An arginine on a short helix, just after a glycine and a proline, marked one edge of the site on the target, a DUF3846 domain-containing protein from Dietzia. Beside it lay a nonpolar surface formed by several helices and bordered by acidic side chains.

The target sequence was: MSNQATALVIAVDGTTWPVETQPHIHDLEDIYPLIGARRAEVLPVNPSLNRRPGPRLAAVLNGMALDFWYGRMSAYERPRNMAATVLAQALGADNAVLHGPVVLQAGNPETGDSLPLSAEALTLLQNEVGVITSIPEIVDGITESITAFHARGEDQS

The starting design, a 66-residue minibinder, was: SIEDIVDALILLINFVSNNFSEKPKDKSVSKMIKVLIDMSEKLVKSPDLTEEEREDLEEFIKKYKN

Predicted complex (target, then binder):
Amino acid sequence: MSNQATALVIAVDGTTWPVETQPHIHDLEDIYPLIGARRAEVLPVNPSLNRRPGPRLAAVLNGMALDFWYGRMSAYERPRNMAATVLAQALGADNAVLHGPVVLQAGNPETGDSLPLSAEALTLLQNEVGVITSIPEIVDGITESITAFHARGEDQS
Amino acid sequence: SIEDIVDALILLINFVSNNFSEKPKDKSVSKMIKVLIDMSEKLVKSPDLTEEEREDLEEFIKKYKN
Repeated sequence: MSNQATALVIAVDGTTWPVETQPHIHDLEDIYPLIGARRAEVLPVNPSLNRRPGPRLAAVLNGMALDFWYGRMSAYERPRNMAATVLAQALGADNAVLHGPVVLQAGNPETGDSLPLSAEALTLLQNEVGVITSIPEIVDGITESITAFHARGEDQS
Repeated sequence: SIEDIVDALILLINFVSNNFSEKPKDKSVSKMIKVLIDMSEKLVKSPDLTEEEREDLEEFIKKYKN
């Protein structure tokens, strides 16, 4: 059996690590401990429809969506995940504000199935999150942007 | 690497473009945008950029500088 990583965890503090998960959505036992919750939701983001990732990430995703798995909780009870939120919004999820640990997998945009991320995708995503989280002025600006957007809420589009 | 920085920069300018159609008032957001403009100006001259990347950086600079 191969211990190949298939998903990326993005912790609330912006650290990331690859993990091996089952790619099927019908068995969430691998996902629950990673997101720290027993109620999971998925946000599928399809960058090929309305957003351009950088050319390296676009080539590696090759038409697949990026699935963001997270715990369903009130925002009051879980901290915002700045890195996951900026990544989701940059790729086209304009109103998404994610909370708690987030697990990324690839996704089939036609069926909605979550699929393994390639080793190349994992590396690129870790590197991109690493750059984003390494610059304090950017972290501060993203944090304020997310706070202001959330406060304006449901009527801003 | 330069490639990693450019990839992250493209994501960040997409994030900004989606959230702010005009210059933001908030001090922290404005400071972030100034950093992104500075990064874009330093990288836009790189011969290693694709034409699409260069166009994205140029458009961002034009829209948000000043």

All structures and binding outcomes described here came from computational prediction, and none was measured.

At the start, the binder's first helix set Glu3, Asp4 and Asp7 around that arginine, the target's Arg56, and laid Ala8, Leu11, Leu12 and Phe15 along the nonpolar surface. Its second helix covered the target from Ile135 to Glu144, and its third reached the target's Arg52 and Pro55. Each mutant was compared with the parent sequence, meaning the best design up to that point.

For this binder, mutating glutamate 53 to lysine was predicted to hinder binding severely. The glutamate, in the third helix, had rested against the target's Pro55, whereas the lysine found no stable partner, and the binder's Glu3 lost its backbone hydrogen bond to the target's Arg56. A positive charge may have been unwelcome at this arginine-rich edge.

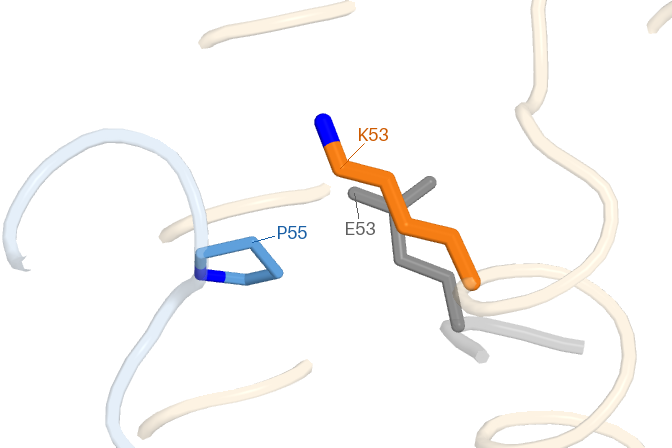
Glutamate 53 to lysine near the target's Pro55, with the old side chain in gray, the new one in orange and target residues in blue. These views use one predicted model apiece and draw its polar contacts as dashes; only those that persist from model to model count as bonds in the text.

The predicted affinity of the aspartate 56 to isoleucine mutant increased, and it became the parent sequence. This third-helix position gave up a salt bridge to the target's Arg52 and made no lasting contact in its place. The binder's Asn14 gained a hydrogen bond to the backbone of the target's Ala90, so the benefit may have been indirect.

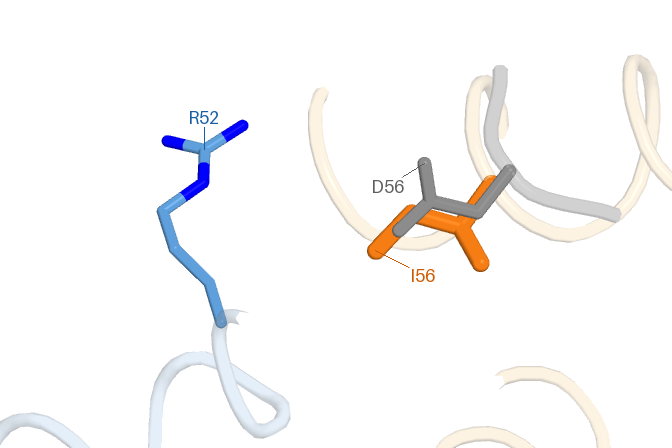
Aspartate 56 to isoleucine, beside the target's Arg52.

For modelled binding, combining glutamate 3 to methionine, leucine 11 to glutamate, leucine 12 to methionine and phenylalanine 15 to methionine was very harmful. The binder could no longer be placed reliably. Its Leu11 had sat among the target's Leu87, Ala90, Leu91 and Glu128, where burying a negative charge would probably be costly, but the four first-helix mutations were not separated.

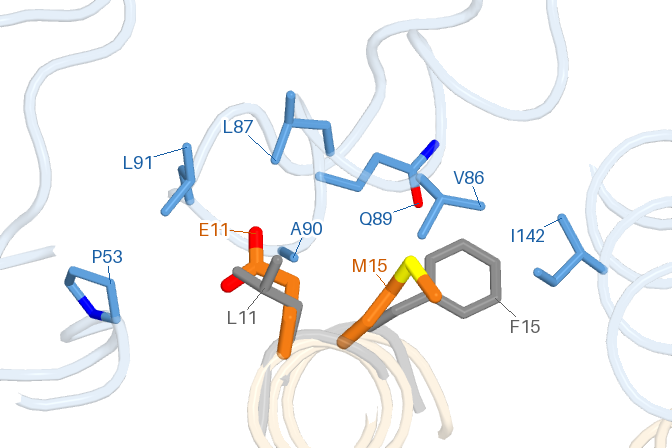
Leucine 11 to glutamate and phenylalanine 15 to methionine, overlaid on the parent's pose near the target's Val86, Leu87, Ala90 and Leu91.

Computed affinity following asparagine 18 to valine turned out essentially unchanged. The valine, late in the first helix, still touched the target's Arg51 but could not hydrogen bond to it, suggesting that this bond was dispensable. The parent sequence was retained.

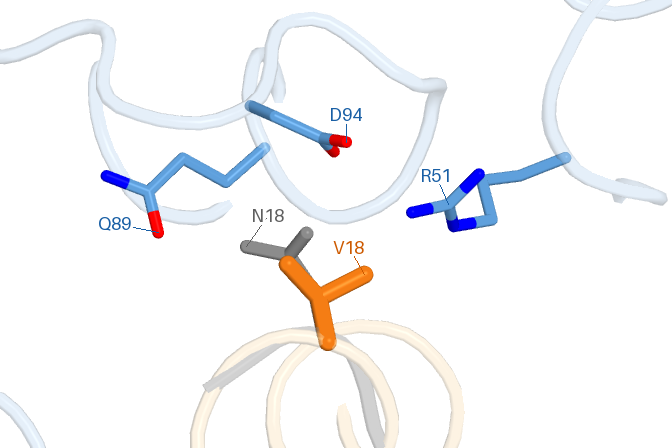
Asparagine 18 to valine, with the target's Arg51, Gln89 and Asp94.

Mutating alanine 8 to aspartate greatly hindered predicted binding. The alanine's methyl group had fitted against the target's Val131, and the mutant yielded no trustworthy complex. A larger, charged group probably suited neither that nonpolar contact nor the target's nearby Glu128.

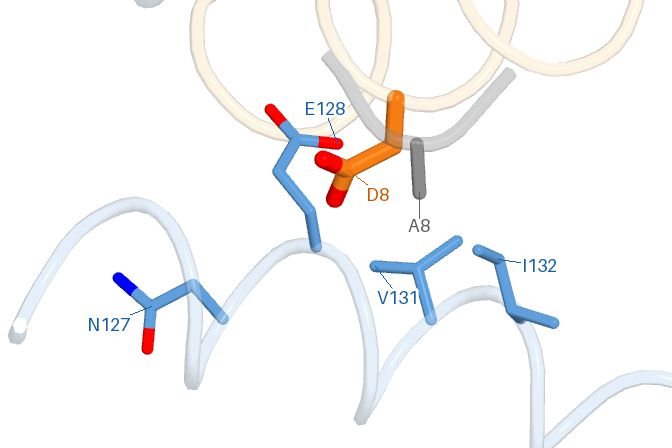
Alanine 8 to aspartate, with the target's Glu128, Val131 and Ile132.

Expected affinity decreased sharply for the mutant carrying glutamate 3 to serine, aspartate 7 to glutamate, aspartate 26 to serine and glutamate 53 to aspartate. The longer Glu7 reached the backbone of the target's Leu57 but lost the salt bridge to Arg56, while the shorter Asp53 only grazed the target's Pro55. Ser3 and Ser26 hydrogen bonded to the target's Arg56 and Glu144, respectively, but the binder's Leu11, Asn14 and Asn18 lost contacts. Preserving charge at positions 7 and 53 may not have made up for altered reach.

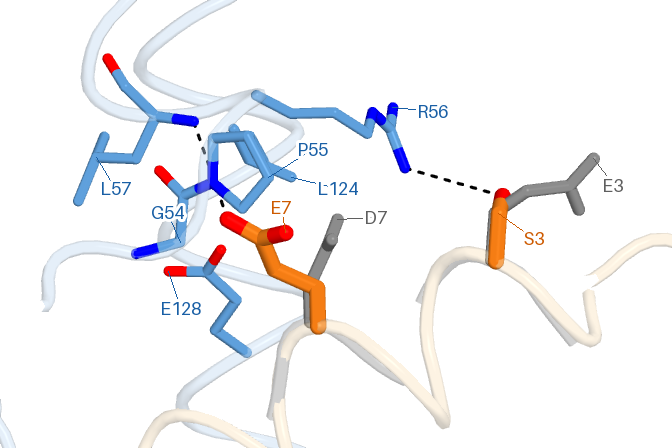
Aspartate 7 to glutamate and glutamate 3 to serine, near the target's Arg56, Leu57 and Glu128.

For predicted binding, valine 29 to phenylalanine was inconsequential and was not kept. This second-helix position traded contact with the target's Glu144 for Ser145. The binder's Asn19 gained a hydrogen bond to that serine, but its Phe20 and Asn18 lost contacts, possibly cancelling any gain.

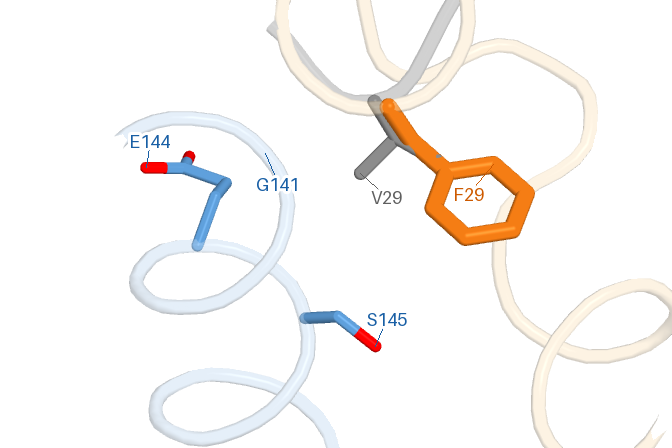
Valine 29 to phenylalanine, with the target's Gly141, Glu144 and Ser145.

Modelled affinity following glutamate 52 to glycine turned out about the same, leaving the parent sequence in place. The binder's third helix lost a salt bridge to the target's Arg52. As with binder position 56, pairing an acid with this arginine appeared to be worth little.

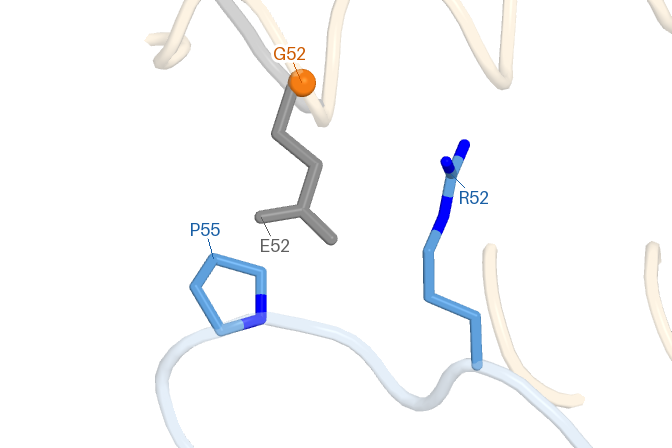
Glutamate 52 to glycine, beside the target's Arg52 and Pro55.

In this binder, threonine 50 to histidine was neutral for computed binding and was set aside. The threonine, in a loop, had only brushed the target's Pro55, so there was probably little to lose when the histidine made no lasting contact.

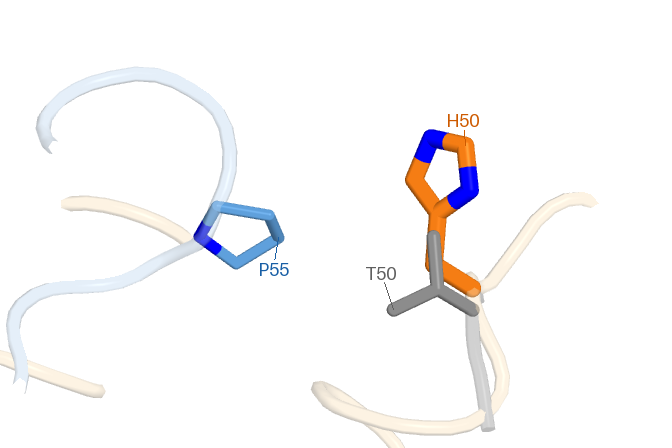
Threonine 50 to histidine, near the target's Pro55.

The predicted affinity of a mutant combining isoleucine 5 to valine, aspartate 7 to threonine, alanine 8 to tyrosine and leucine 12 to alanine decreased greatly. No dependable arrangement of the two proteins emerged. Plausible causes included losing the salt bridge to the target's Arg56, crowding its Val131 with tyrosine, and withdrawing the leucine that had covered its Ile132 and Ile138.

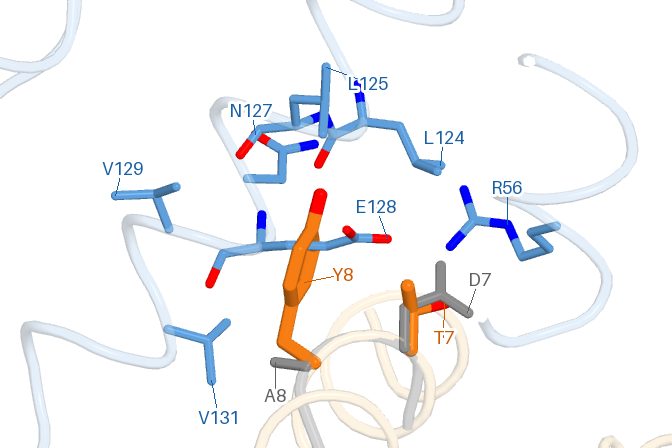
Alanine 8 to tyrosine and aspartate 7 to threonine, overlaid on the parent's pose near the target's Arg56, Glu128 and Val131.

Together, aspartate 7 to asparagine, asparagine 19 to valine, lysine 31 to arginine and leucine 36 to phenylalanine were very harmful to modelled binding. Neutral Asn7 still touched the target's Arg56, but without a salt bridge. Val19 lost the hydrogen bond to the target's Gln89 and Arg31 left its Glu137, while Phe36 stayed on its Ile138. Any of these losses could have contributed.

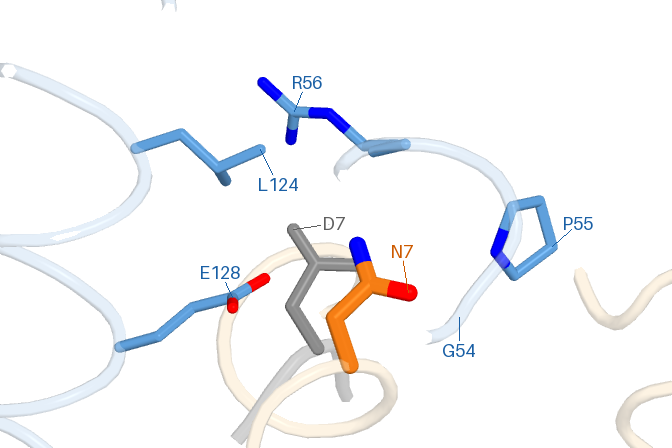
Aspartate 7 to asparagine, with the target's Arg56, Leu124 and Glu128.

Computed affinity following aspartate 7 to histidine alone turned out far lower. The histidine left the target's Arg56 for its Arg52 and Glu128, and the binder shifted, breaking the bonds from its Asp4 to the target's Arg56 and Asn127. Although the aspartate had sat close to the like charge of Glu128, it apparently helped hold the first helix in register.

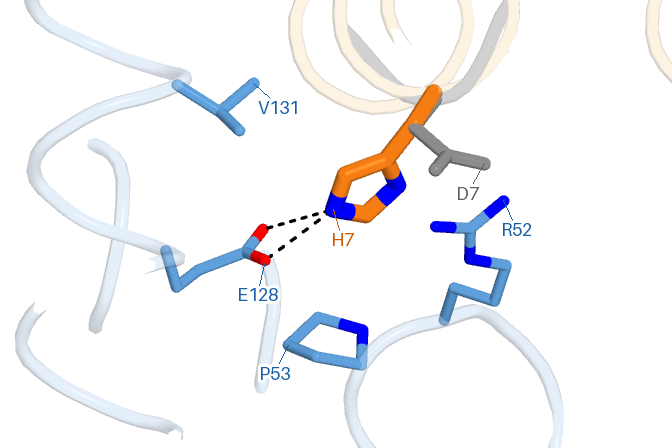
Aspartate 7 to histidine, with the old binder overlaid on the new pose near the target's Arg52 and Glu128.

The combination of asparagine 18 to valine, aspartate 26 to lysine, serine 28 to lysine and threonine 50 to isoleucine helped predicted binding, and all four entered the parent sequence. Lys26 replaced an acid that had faced the target's Glu144, and Lys28 settled against the target's Asp140 and Glu144, making a backbone hydrogen bond with the latter. Ile50 met the target's Pro55 and Arg56, and Val18 its Asp94, although the binder's Asp4 lost its salt bridge. Better charge matching was a plausible explanation, but only the valine had been tried alone, with little effect.

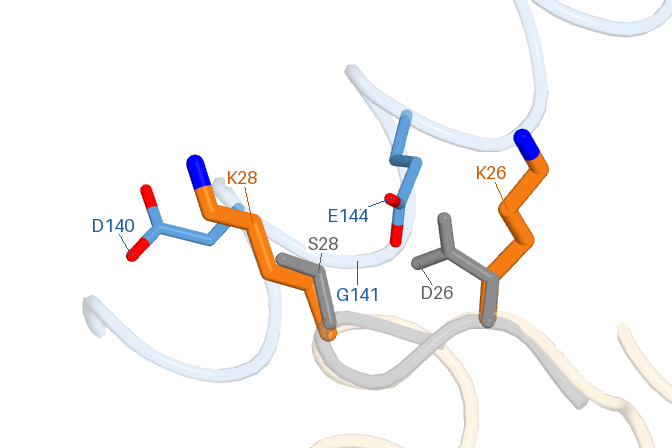
Serine 28 to lysine and aspartate 26 to lysine, with the target's Asp140, Gly141 and Glu144.

Expected affinity decreased steeply for the mutant with asparagine 14 to glutamate, asparagine 19 to valine, methionine 32 to lysine and glutamate 53 to tyrosine. Its placement was too uncertain for contacts to be read. In the parent sequence, the asparagines had hydrogen bonded to the target's backbone and its Gln89, Met32 had covered its Ile138 and Gly141, and Glu53 had paired with its Arg56. All of these interactions were put at risk together.

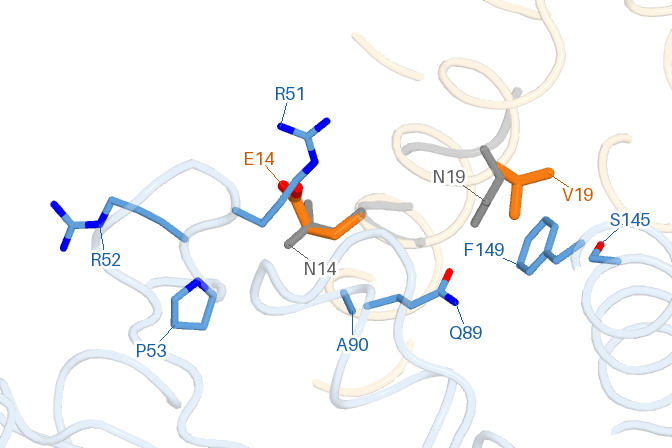
Asparagine 14 to glutamate and asparagine 19 to valine, overlaid on the parent's pose near the target's Arg52, Gln89, Ala90 and Phe149.

On the new parent sequence, valine 29 to phenylalanine was again inconsequential for modelled binding and was not adopted. The ring touched the target's Glu144 and Ser145. The binder's Lys26 gained a salt bridge to that glutamate while Lys28 lost its backbone hydrogen bond to it, apparently an even trade.

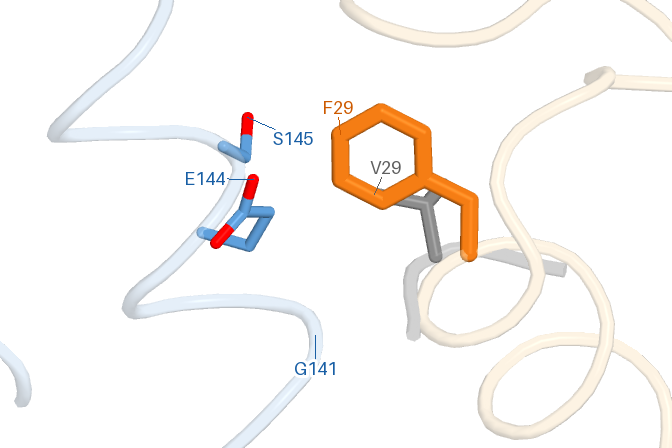
Valine 29 to phenylalanine, beside the target's Gly141, Glu144 and Ser145.

Predicted affinity following methionine 32 to glutamate turned out much lower. The glutamate abandoned the methionine's place on the target's Ile138 and Gly141, and the binder's Lys26 and Lys28 also lost contacts. A carboxylate was probably a poor match for a nonpolar patch ringed by acids.

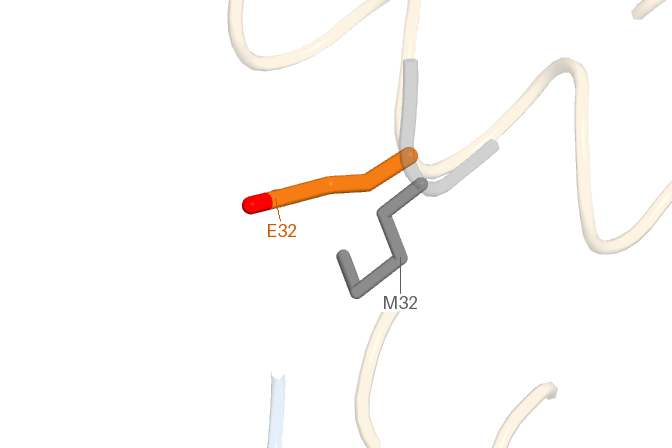
Methionine 32 to glutamate, with the old binder overlaid on the new pose and no target residue near enough to draw.

For this binder, leucine 49 to valine was computed to be binding-neutral and was not carried forward. Neither side chain at this loop position held a contact with the target, which was consistent with the lack of effect.

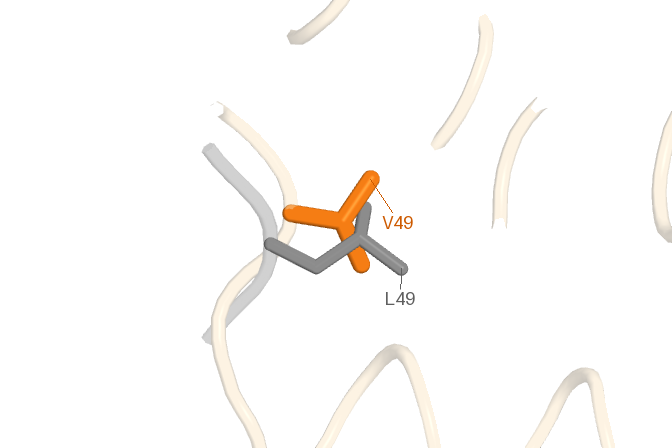
Leucine 49 to valine, with no target residue close enough to show.

The leucine 36 to isoleucine mutant's predicted affinity was maintained, and the parent sequence stayed as it was. Both isomers reached the target's Ile138 from the second helix, suggesting that this nonpolar contact tolerated a change in branching.

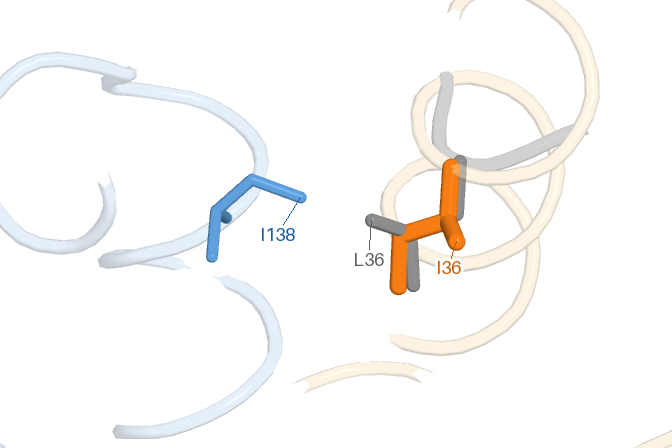
Leucine 36 to isoleucine, with the target's Ile138.

For modelled binding, combining isoleucine 10 to threonine, asparagine 14 to aspartate, phenylalanine 15 to tyrosine and valine 29 to methionine was very harmful. No reliable complex was obtained. Aspartate could not donate hydrogen bonds to the target's backbone as asparagine could, and tyrosine added a hydroxyl to a ring that had lain against the target's Val86 and Ile142. Either might have mattered, as might the mutations facing the target's Gly54 and Glu144.

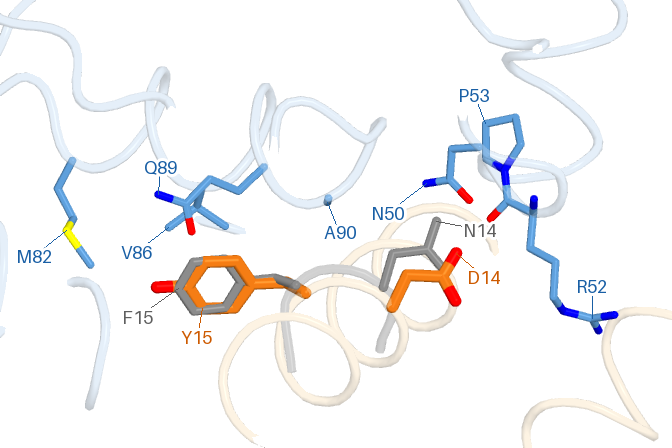
Phenylalanine 15 to tyrosine and asparagine 14 to aspartate, with the target's Arg52, Val86, Gln89 and Ala90.

The best design overall was: SIEDIVDALILLINFVSVNFSEKPKKKKVSKMIKVLIDMSEKLVKSPDLIEEEREILEEFIKKYKN

It carried asparagine 18 to valine, aspartate 26 to lysine, serine 28 to lysine, threonine 50 to isoleucine and aspartate 56 to isoleucine. It was predicted to bind far better than the starting design, with a confidently modelled interface.

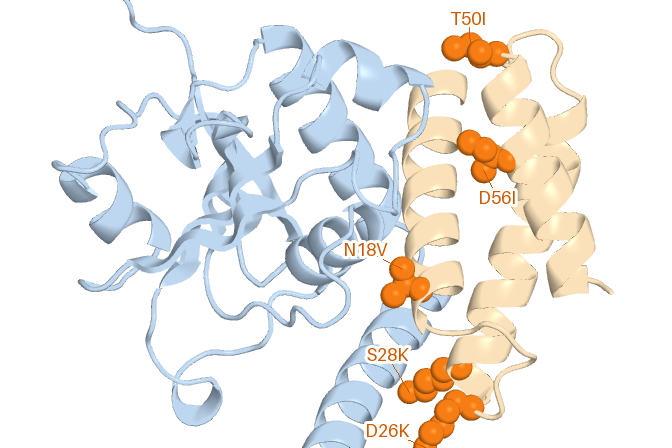
The final complex, with the target in pale blue, the binder in pale orange and side chains that differ from the start as orange spheres.

The predictions favored a binder with a nonpolar center: a small Ala8 against the target's Val131, Leu11 on its Leu87, Ala90 and Leu91, Phe15 on its Val86 and Ile142, and Leu12, Met32 and an aliphatic residue 36 around its Ile138. Single mutations argued against acids at binder positions 8 and 32, whereas the case for positions 11, 12 and 15 rested on contacts and combined mutants, as did that for the hydrogen-bonding Asn14 and Asn19.

Around that center, the predictions favored matching the target's charge, with Asp7 and Glu53 near its Arg56 and, as part of a combined mutant, lysines 26 and 28 near its Asp140 and Glu144. Salt bridges to the target's Arg52 appeared optional, and binder positions 18, 29, 49, 50 and 52 each tolerated a single mutation. The clearest things to avoid were putting charge into the nonpolar center, replacing Asp7 and reversing the charge at binder position 53.